Target, the ribosomal silencing factor RsfS from Staphylococcus: MQVEQILDIAIKAVESKKAEEVISLNLEGIHDMADYFVICHGSNELQVQAIGRAVKEAADKEGINVSVFEGLNEARWILLDLSGVIVHIFHKDERGYYNIEKLYRDAPMKTYEEAY

Starting binder, a 126-residue nanobody: EVQLVESGGGLVQAGDSLRLSCTASGRTSRIYFMAWFRQAPGKEREFVSVITTIFGSTDYADSVRGRFSISADSAKNTVYLQMNSLKPEDTAVYYCAVARSLRARGRREEDFYEHWGQGTQVTVSS

Predicted structure:
């Protein structure tokens, strides 16, 4: 399965649980350990957990190896590694501490806030 | 169990540089935060610097910002503290600490960190 297909699966999964401020960062050629970051947040711990479970279930359904699945119980920052697509799901209160857009200004960024 | 070993401490003069190392061994998987704290004689242990291993994001106490630089070598499970323009006020025992907790809030506080080294003495004479 191509990494762009994995990315699309991850994006659709987080959107299915109404994740907020969904972005992707294309790290190909920039970062040796990840092809893409997907970054989003949920408004509360229950939504954050729902988003994390949705990503895990979507990956499992498609036969994608999930090598990392951390932070689900605390629901402050969930991390999933979907074969080089790294999904970061923050609680909204944690999202601003890193200002990830600023850290990765040089990486191509795509936003997924469209309701269409 | 994780074991942390600091090295690189010593006696130096004001204005000198020194580089500390801390190597983690044992159950080192999924260490997401590596930090330095210090304790001067008669004072409470204080935050110096932290690196978030996932992003490489760094943070510093105001007293060391611009003089100290934290870095990590994930392949070696090692964190470094480059200390430049050292002052007598930097004299302390320096401790390495690590955490597996995936959260950002509280990373400057001692109780965020799950494992601690024994410390290495840095003495800066005037």

The site on RsfS combines a largely hydrophobic strand surface, including Phe37, Trp77 and Leu79, with the helical residues Tyr97, Tyr98, Ile100 and Tyr104. The target also offers charged side chains, among them Asp32, Glu70, Arg76 and Glu94. The starting nanobody reaches this site with all three of its binding loops, CDR1, CDR2 and CDR3. All structures and binding outcomes here are computed, not measured. Each trial makes substitutions in the incumbent, the best design so far, and is compared with it.

Trial 1. Binder Arg30 forms a salt bridge with target Glu70, and binder Phe55 sits in a pocket that includes the target's Phe37, Trp77, His88 and Tyr98. What does R30Y+F55L do?

Prediction: The variant ranks worse and has no reliable pose. Removing the charge or shrinking the pocket residue could be responsible, but the trial cannot separate them.

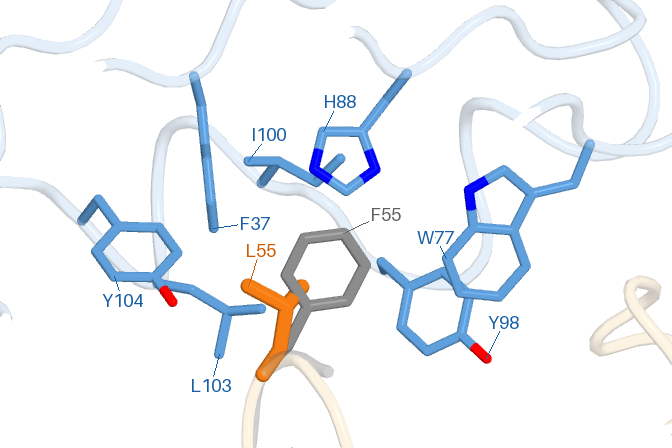
F55L, laid onto the earlier pose, with the old side chain gray, the new one orange and target residues including Phe37, Trp77 and Tyr98 blue. The close-ups each come from a single predicted structure, whose polar contacts are dashed; only those that persist from model to model count as bonds in the text.

Trial 2. Binder Phe33 in CDR1 and Thr52 in CDR2 both touch target Trp77, and the threonine also hydrogen-bonds to target Tyr98. How does F33W+T52Y fare?

Prediction: It underperforms in silico, and its placement is uncertain. Both side chains grow, so crowding around target Trp77 is one possible cause.

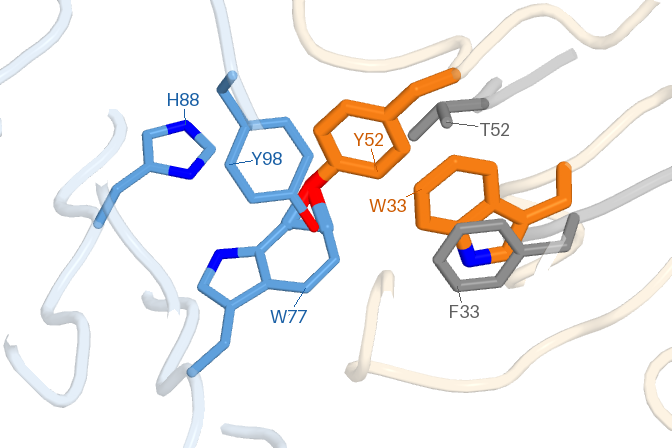
F33W+T52Y beside target Trp77, His88 and Tyr98.

Trial 3. Binder Arg30 pairs with target Glu70, while Arg107 in CDR3 hydrogen-bonds to target Tyr98. What follows from R30Y+R107E?

Prediction: The pair is disfavored by the calculation, which gives no dependable new contacts. Removing two positive charges and adding a negative one may suit the site's acidic residues poorly.

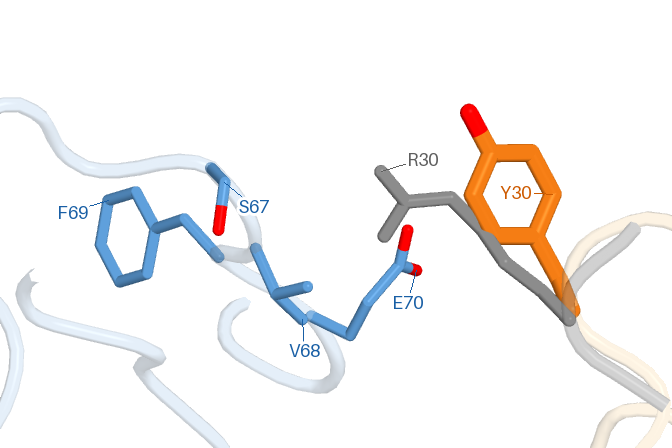
R30Y, overlaid on the earlier pose, near target Ser67, Val68, Phe69 and Glu70.

Trial 4. Ser57 in CDR2 rests on target Tyr98, and Arg103 in CDR3 only grazes target Arg76, Trp77 and Glu94. Where does S57R+R103Y rank?

Prediction: It ranks worse. Arginine might be awkward in the serine's place, but without a trustworthy pose the contacts offer no explanation.

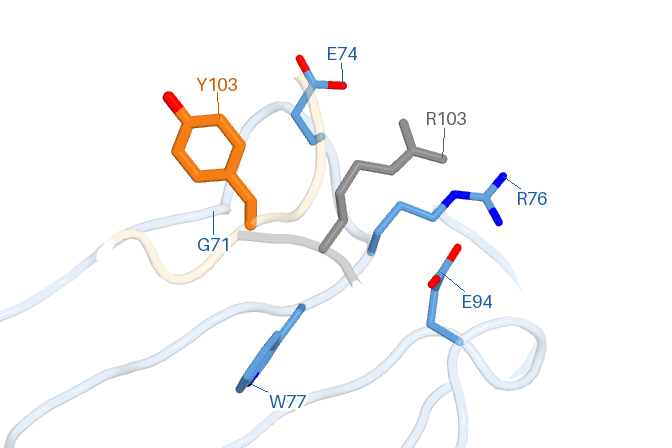
R103Y with target residues including Arg76, Trp77 and Glu94.

Trial 5. Binder Phe55 occupies the aromatic pocket. Arg105 in CDR3 touches and hydrogen-bonds to target Glu94 and Tyr97, close to the like charge of target Arg76. What is the effect of F55S+R105M?

Prediction: The change is predicted to be damaging, and the binder cannot be placed with confidence. Any relief of repulsion may be outweighed by leaving a small polar serine in the pocket or losing the arginine's side-chain hydrogen bond.

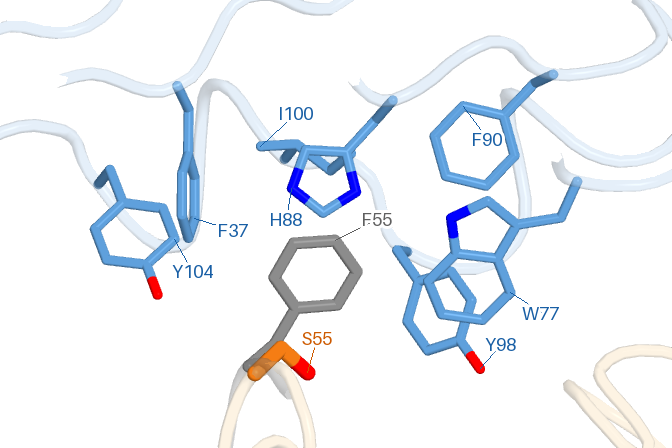
F55S, set on the earlier pose, among target residues including Phe37, Trp77, His88 and Tyr98.

Trial 6. Binder Phe33 touches target Trp77, and Leu102 in CDR3 lies against target Glu70, Trp77 and Leu79. How does F33I+L102Y compare?

Prediction: By the model, it is less likely to bind, and no clear pose emerges. Either substitution could disturb the fit around target Trp77.

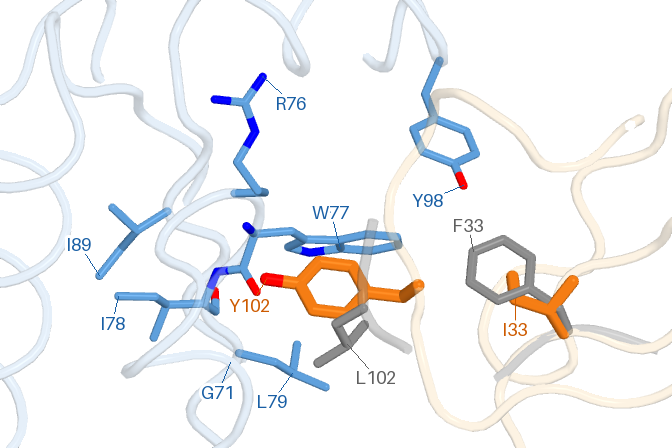
F33I+L102Y, laid onto the earlier pose, near target Arg76, Trp77, Leu79 and Tyr98.

Trial 7. Binder Arg30 and Leu102 share a contact with target Glu70, and the leucine also meets target Trp77 and Leu79. What happens with R30Y+L102A?

Prediction: The variant underperforms in silico, again without a reliable pose, so the starting design remains the incumbent. Alanine offers less hydrophobic surface, and tyrosine cannot keep the salt bridge. R30Y has now lost with three different partners, which casts suspicion on it without isolating it.

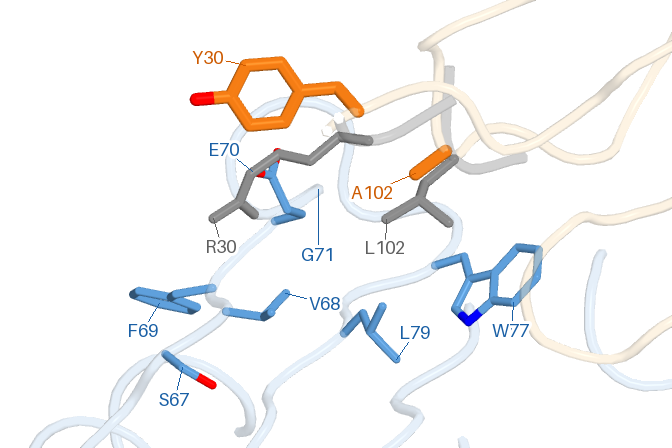
R30Y+L102A, overlaid on the earlier pose, with target residues including Glu70, Trp77 and Leu79.

Trial 8. Gly56 in CDR2 makes no consistent contact with the target. What does G56L do on its own?

Prediction: It outperforms the starting design in silico and becomes the incumbent. The leucine has no consistent contact either, and hydrogen bonds from binder Arg105's backbone to target Glu94 and from binder Arg107 to target Tyr98 disappear. The contacts do not explain the gain, though replacing a flexible glycine might restrict the loop usefully.

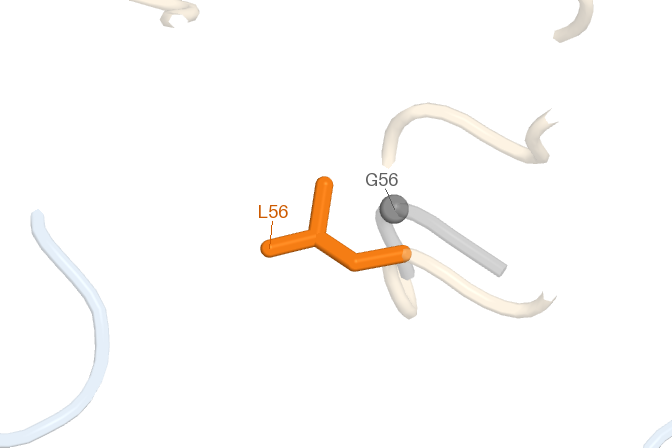
G56L, with no target residue near enough to draw.

Trial 9. Binder Phe33 touches target Trp77. Binder Ile54 packs against target Phe37, Leu79 and His88, with a backbone hydrogen bond to target His31. How does F33D+I54G fare?

Prediction: It ranks far worse and has no dependable pose. Stripping away hydrophobic side chains while placing a charge near target Trp77 probably makes a poor match for the strand surface.

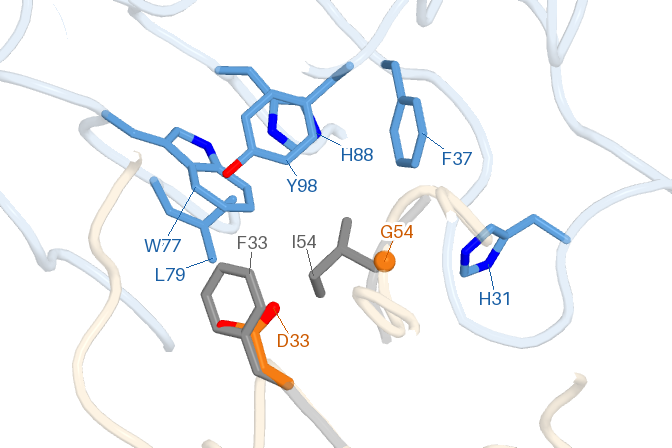
F33D+I54G, set on the earlier pose, near target His31, Phe37, Trp77 and Leu79.

Trial 10. Binder Phe55 still fills the pocket. Ala104 in CDR3 touches target Tyr97 and Tyr98, and its backbone hydrogen-bonds to target Glu94. What comes of F55L+A104P?

Prediction: The pair is favored by the calculation and is carried forward. Binder Leu55 keeps most pocket contacts, while Pro104 meets target Arg76, Trp77 and Glu94 and makes a backbone hydrogen bond to target Tyr98. Binder Arg105 gains a salt bridge to target Glu94, although binder Phe33 leaves target Trp77. Proline may reshape CDR3 helpfully. F55L also appeared in trial 1, so its partner substitution or the background evidently matters.

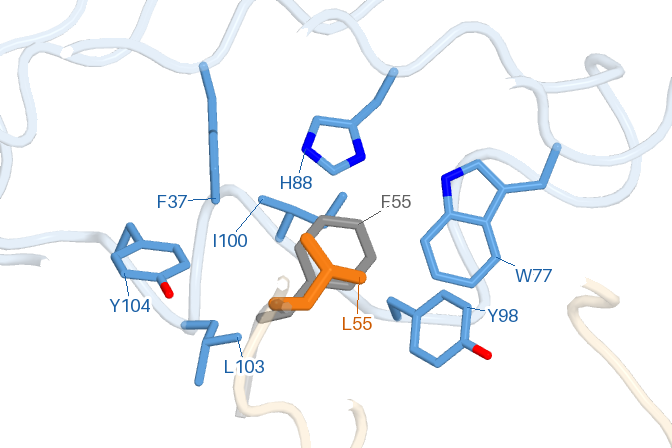
F55L among target Phe37, Trp77, His88, Tyr98 and Ile100.

Trial 11. Binder Ser57 touches target Tyr98, and binder Pro104 contacts target Arg76, Trp77, Glu94 and Tyr98. Where does S57F+P104L rank?

Prediction: It ranks better, and both substitutions join the incumbent. Binder Phe57 lies against target Tyr98, while binder Leu104 packs against target Trp77, Tyr97 and Tyr98 without the proline's backbone hydrogen bond. The larger nonpolar side chains probably cover these rings more fully, though neither can be credited alone.

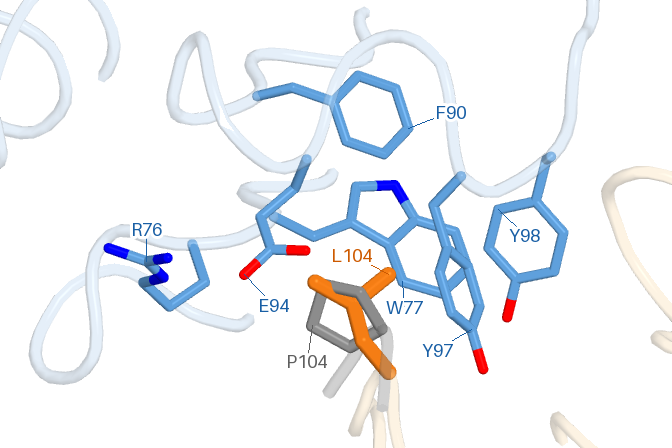
P104L with target residues including Trp77, Tyr97 and Tyr98.

Trial 12. Binder Ile54 touches target Phe37, Leu79 and Ile86 and hydrogen-bonds through its backbone to target His31. Binder Leu56 just brushes target His31, Leu103 and Tyr104. What does I54F+L56F do?

Prediction: It is predicted to be severely damaging. Binder Phe54 reaches target Val68 but loses target Phe37 and the hydrogen bond, while binder Phe56 settles on target His31 and Met33. The rings may be too bulky for CDR2 to seat as before, despite the new contacts.

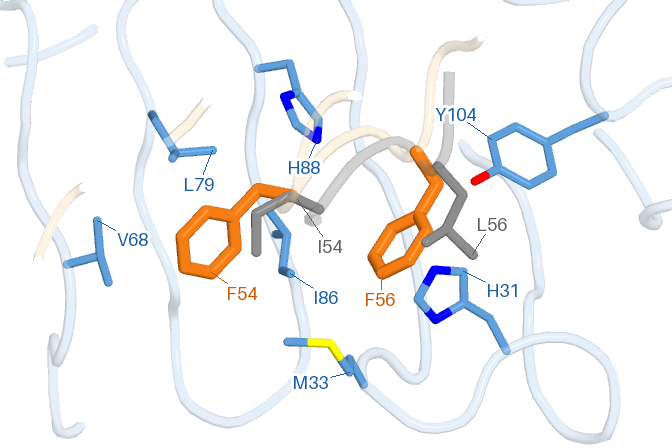
I54F+L56F near target His31, Met33, Val68, Leu79 and Ile86.

Trial 13. In CDR3, Leu102 now touches target Glu70 and Trp77, and Arg105 rests on target Tyr97. How does L102W+R105Y compare?

Prediction: By the model, this variant is more likely to bind, and it becomes the incumbent. Binder Trp102 keeps the leucine's contacts, adds target Leu79 and hydrogen-bonds to the backbone of target Trp77. Binder Tyr105 hydrogen-bonds to target Glu94. Elsewhere, binder Tyr32 gains target Val68 and binder Phe57 gains target Tyr97. Both new side chains combine a ring with a hydrogen-bond donor, which plausibly suits this mixed surface, but their separate contributions are unknown.

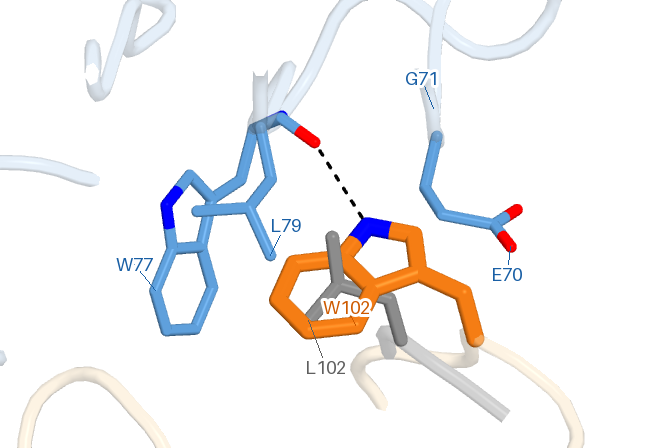
L102W beside target Glu70, Gly71, Trp77 and Leu79.

Trial 14. Tyr32 in CDR1 touches target Val68 and hydrogen-bonds to target Glu70, while binder Phe57 lies against target Tyr97 and Tyr98. What follows from Y32W+F57Y?

Prediction: The calculation disfavors it. Binder Trp32 adds target Leu79 but lacks the hydrogen bond, and binder Tyr57 loses target Tyr97. Binder Ile54 and Leu55 also lose some packing. These losses may outweigh a regained salt bridge between binder Arg30 and target Glu70.

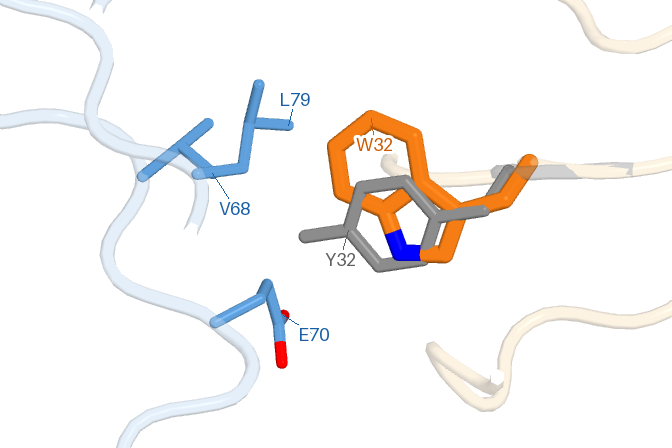
Y32W with target Val68, Glu70 and Leu79.

Trial 15. Binder Leu56 now rests on target His31, and binder Arg107 both touches and hydrogen-bonds to target Tyr98. What is the effect of L56W+R107E?

Prediction: The variant underperforms badly in silico. Binder Trp56 reaches target His31 and Asp32, and binder Glu107 hydrogen-bonds to target Tyr97 instead. Binder Tyr32 and Phe57 lose the contacts they gained in trial 13. Either the extra bulk or the charge reversal could be unsettling the wider interface.

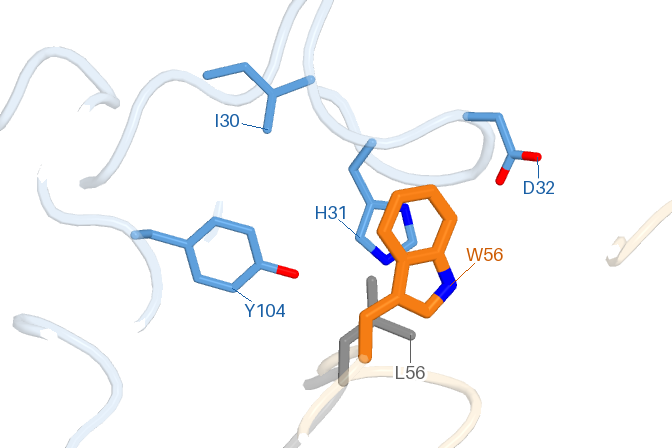
L56W near target Ile30, His31, Asp32 and Tyr104.

Trial 16. Binder Leu55 fills the pocket, reaching target Leu103, and binder Trp102 spans target Glu70, Trp77 and Leu79. How does L55F+W102A fare?

Prediction: It is strongly disfavored by the calculation. Binder Phe55 retains most pocket contacts, whereas Ala102 loses target Leu79 and the hydrogen bond to target Trp77's backbone. Removing the tryptophan seems the likelier cause, although it is not tested alone.

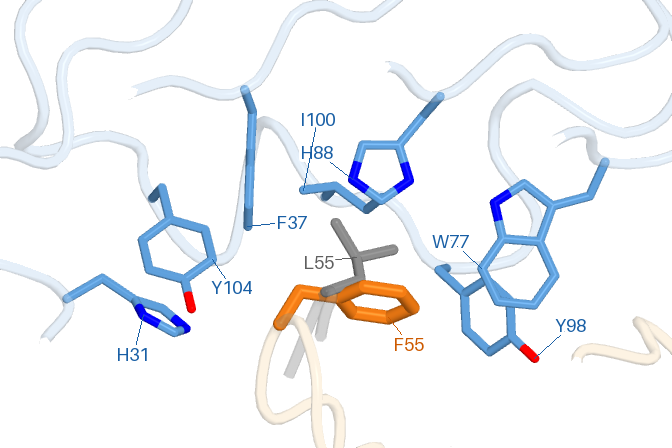
L55F among target residues including Phe37, Trp77, His88 and Tyr98.

Trial 17. Binder Tyr32 contacts target Val68 and Glu70, hydrogen-bonding to the latter, and binder Leu56 touches target His31. What happens with Y32L+L56K?

Prediction: The pair ranks far worse, and the pose shifts. Binder Lys56 forms a salt bridge with target Asp32, but binder Leu32 only skims target Glu70 and Leu79, and binder Arg107 loses its hydrogen bond to target Tyr98. The new charge pair apparently cannot compensate for these losses.

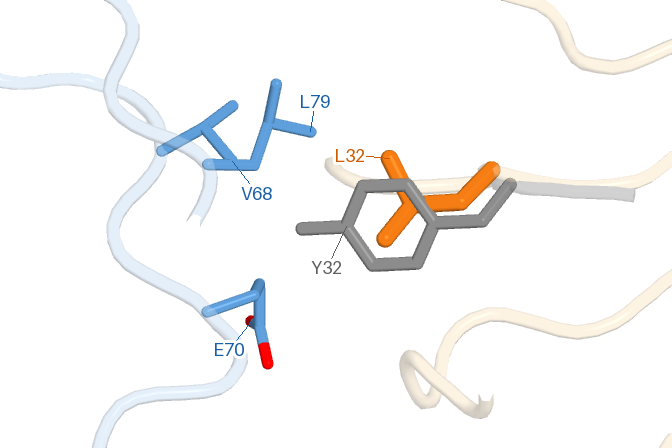
Y32L beside target Val68, Glu70 and Leu79.

The best design overall is the incumbent from trial 13. Relative to the start it carries F55L+G56L+S57F+L102W+A104L+R105Y, and it ranks far better, with a confidently predicted interface.

Final binder: EVQLVESGGGLVQAGDSLRLSCTASGRTSRIYFMAWFRQAPGKEREFVSVITTILLFTDYADSVRGRFSISADSAKNTVYLQMNSLKPEDTAVYYCAVARSWRLYGRREEDFYEHWGQGTQVTVSS

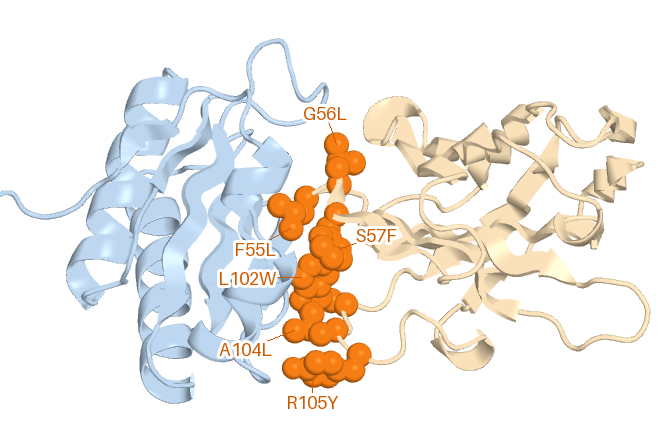
The whole final complex, with the target pale blue, the binder pale orange and side chains that differ from the start as orange spheres.

The predictions favor a binder that covers the target's Trp77, Tyr98 and neighboring hydrophobic residues with well-fitted side chains. In CDR2, that means isoleucine at 54 against target Phe37, Leu79 and Ile86, leucine at 55 in the aromatic pocket, and phenylalanine at 57 on target Tyr97 and Tyr98. Leucine is preferred to glycine at binder position 56, the only preference tested in isolation. In CDR3, the favored design has tryptophan at 102, supplying both packing and a hydrogen bond, and leucine at 104 against target Arg76 and Trp77.

Around this core, the predictions favor side chains that can donate hydrogen bonds: binder Tyr32 to target Glu70, binder Tyr105 to target Glu94, and binder Arg107 to target Tyr98.

The changes to avoid are all inferred from paired substitutions. On the binder, they include very small residues at 54, 55 or 102, aromatic bulk at 52, 54 or 56, glutamate at 107, and the tested replacements of Arg30, Tyr32 and Phe33. An added contact, even a salt bridge, does not ensure better predicted binding when the existing fit is disturbed.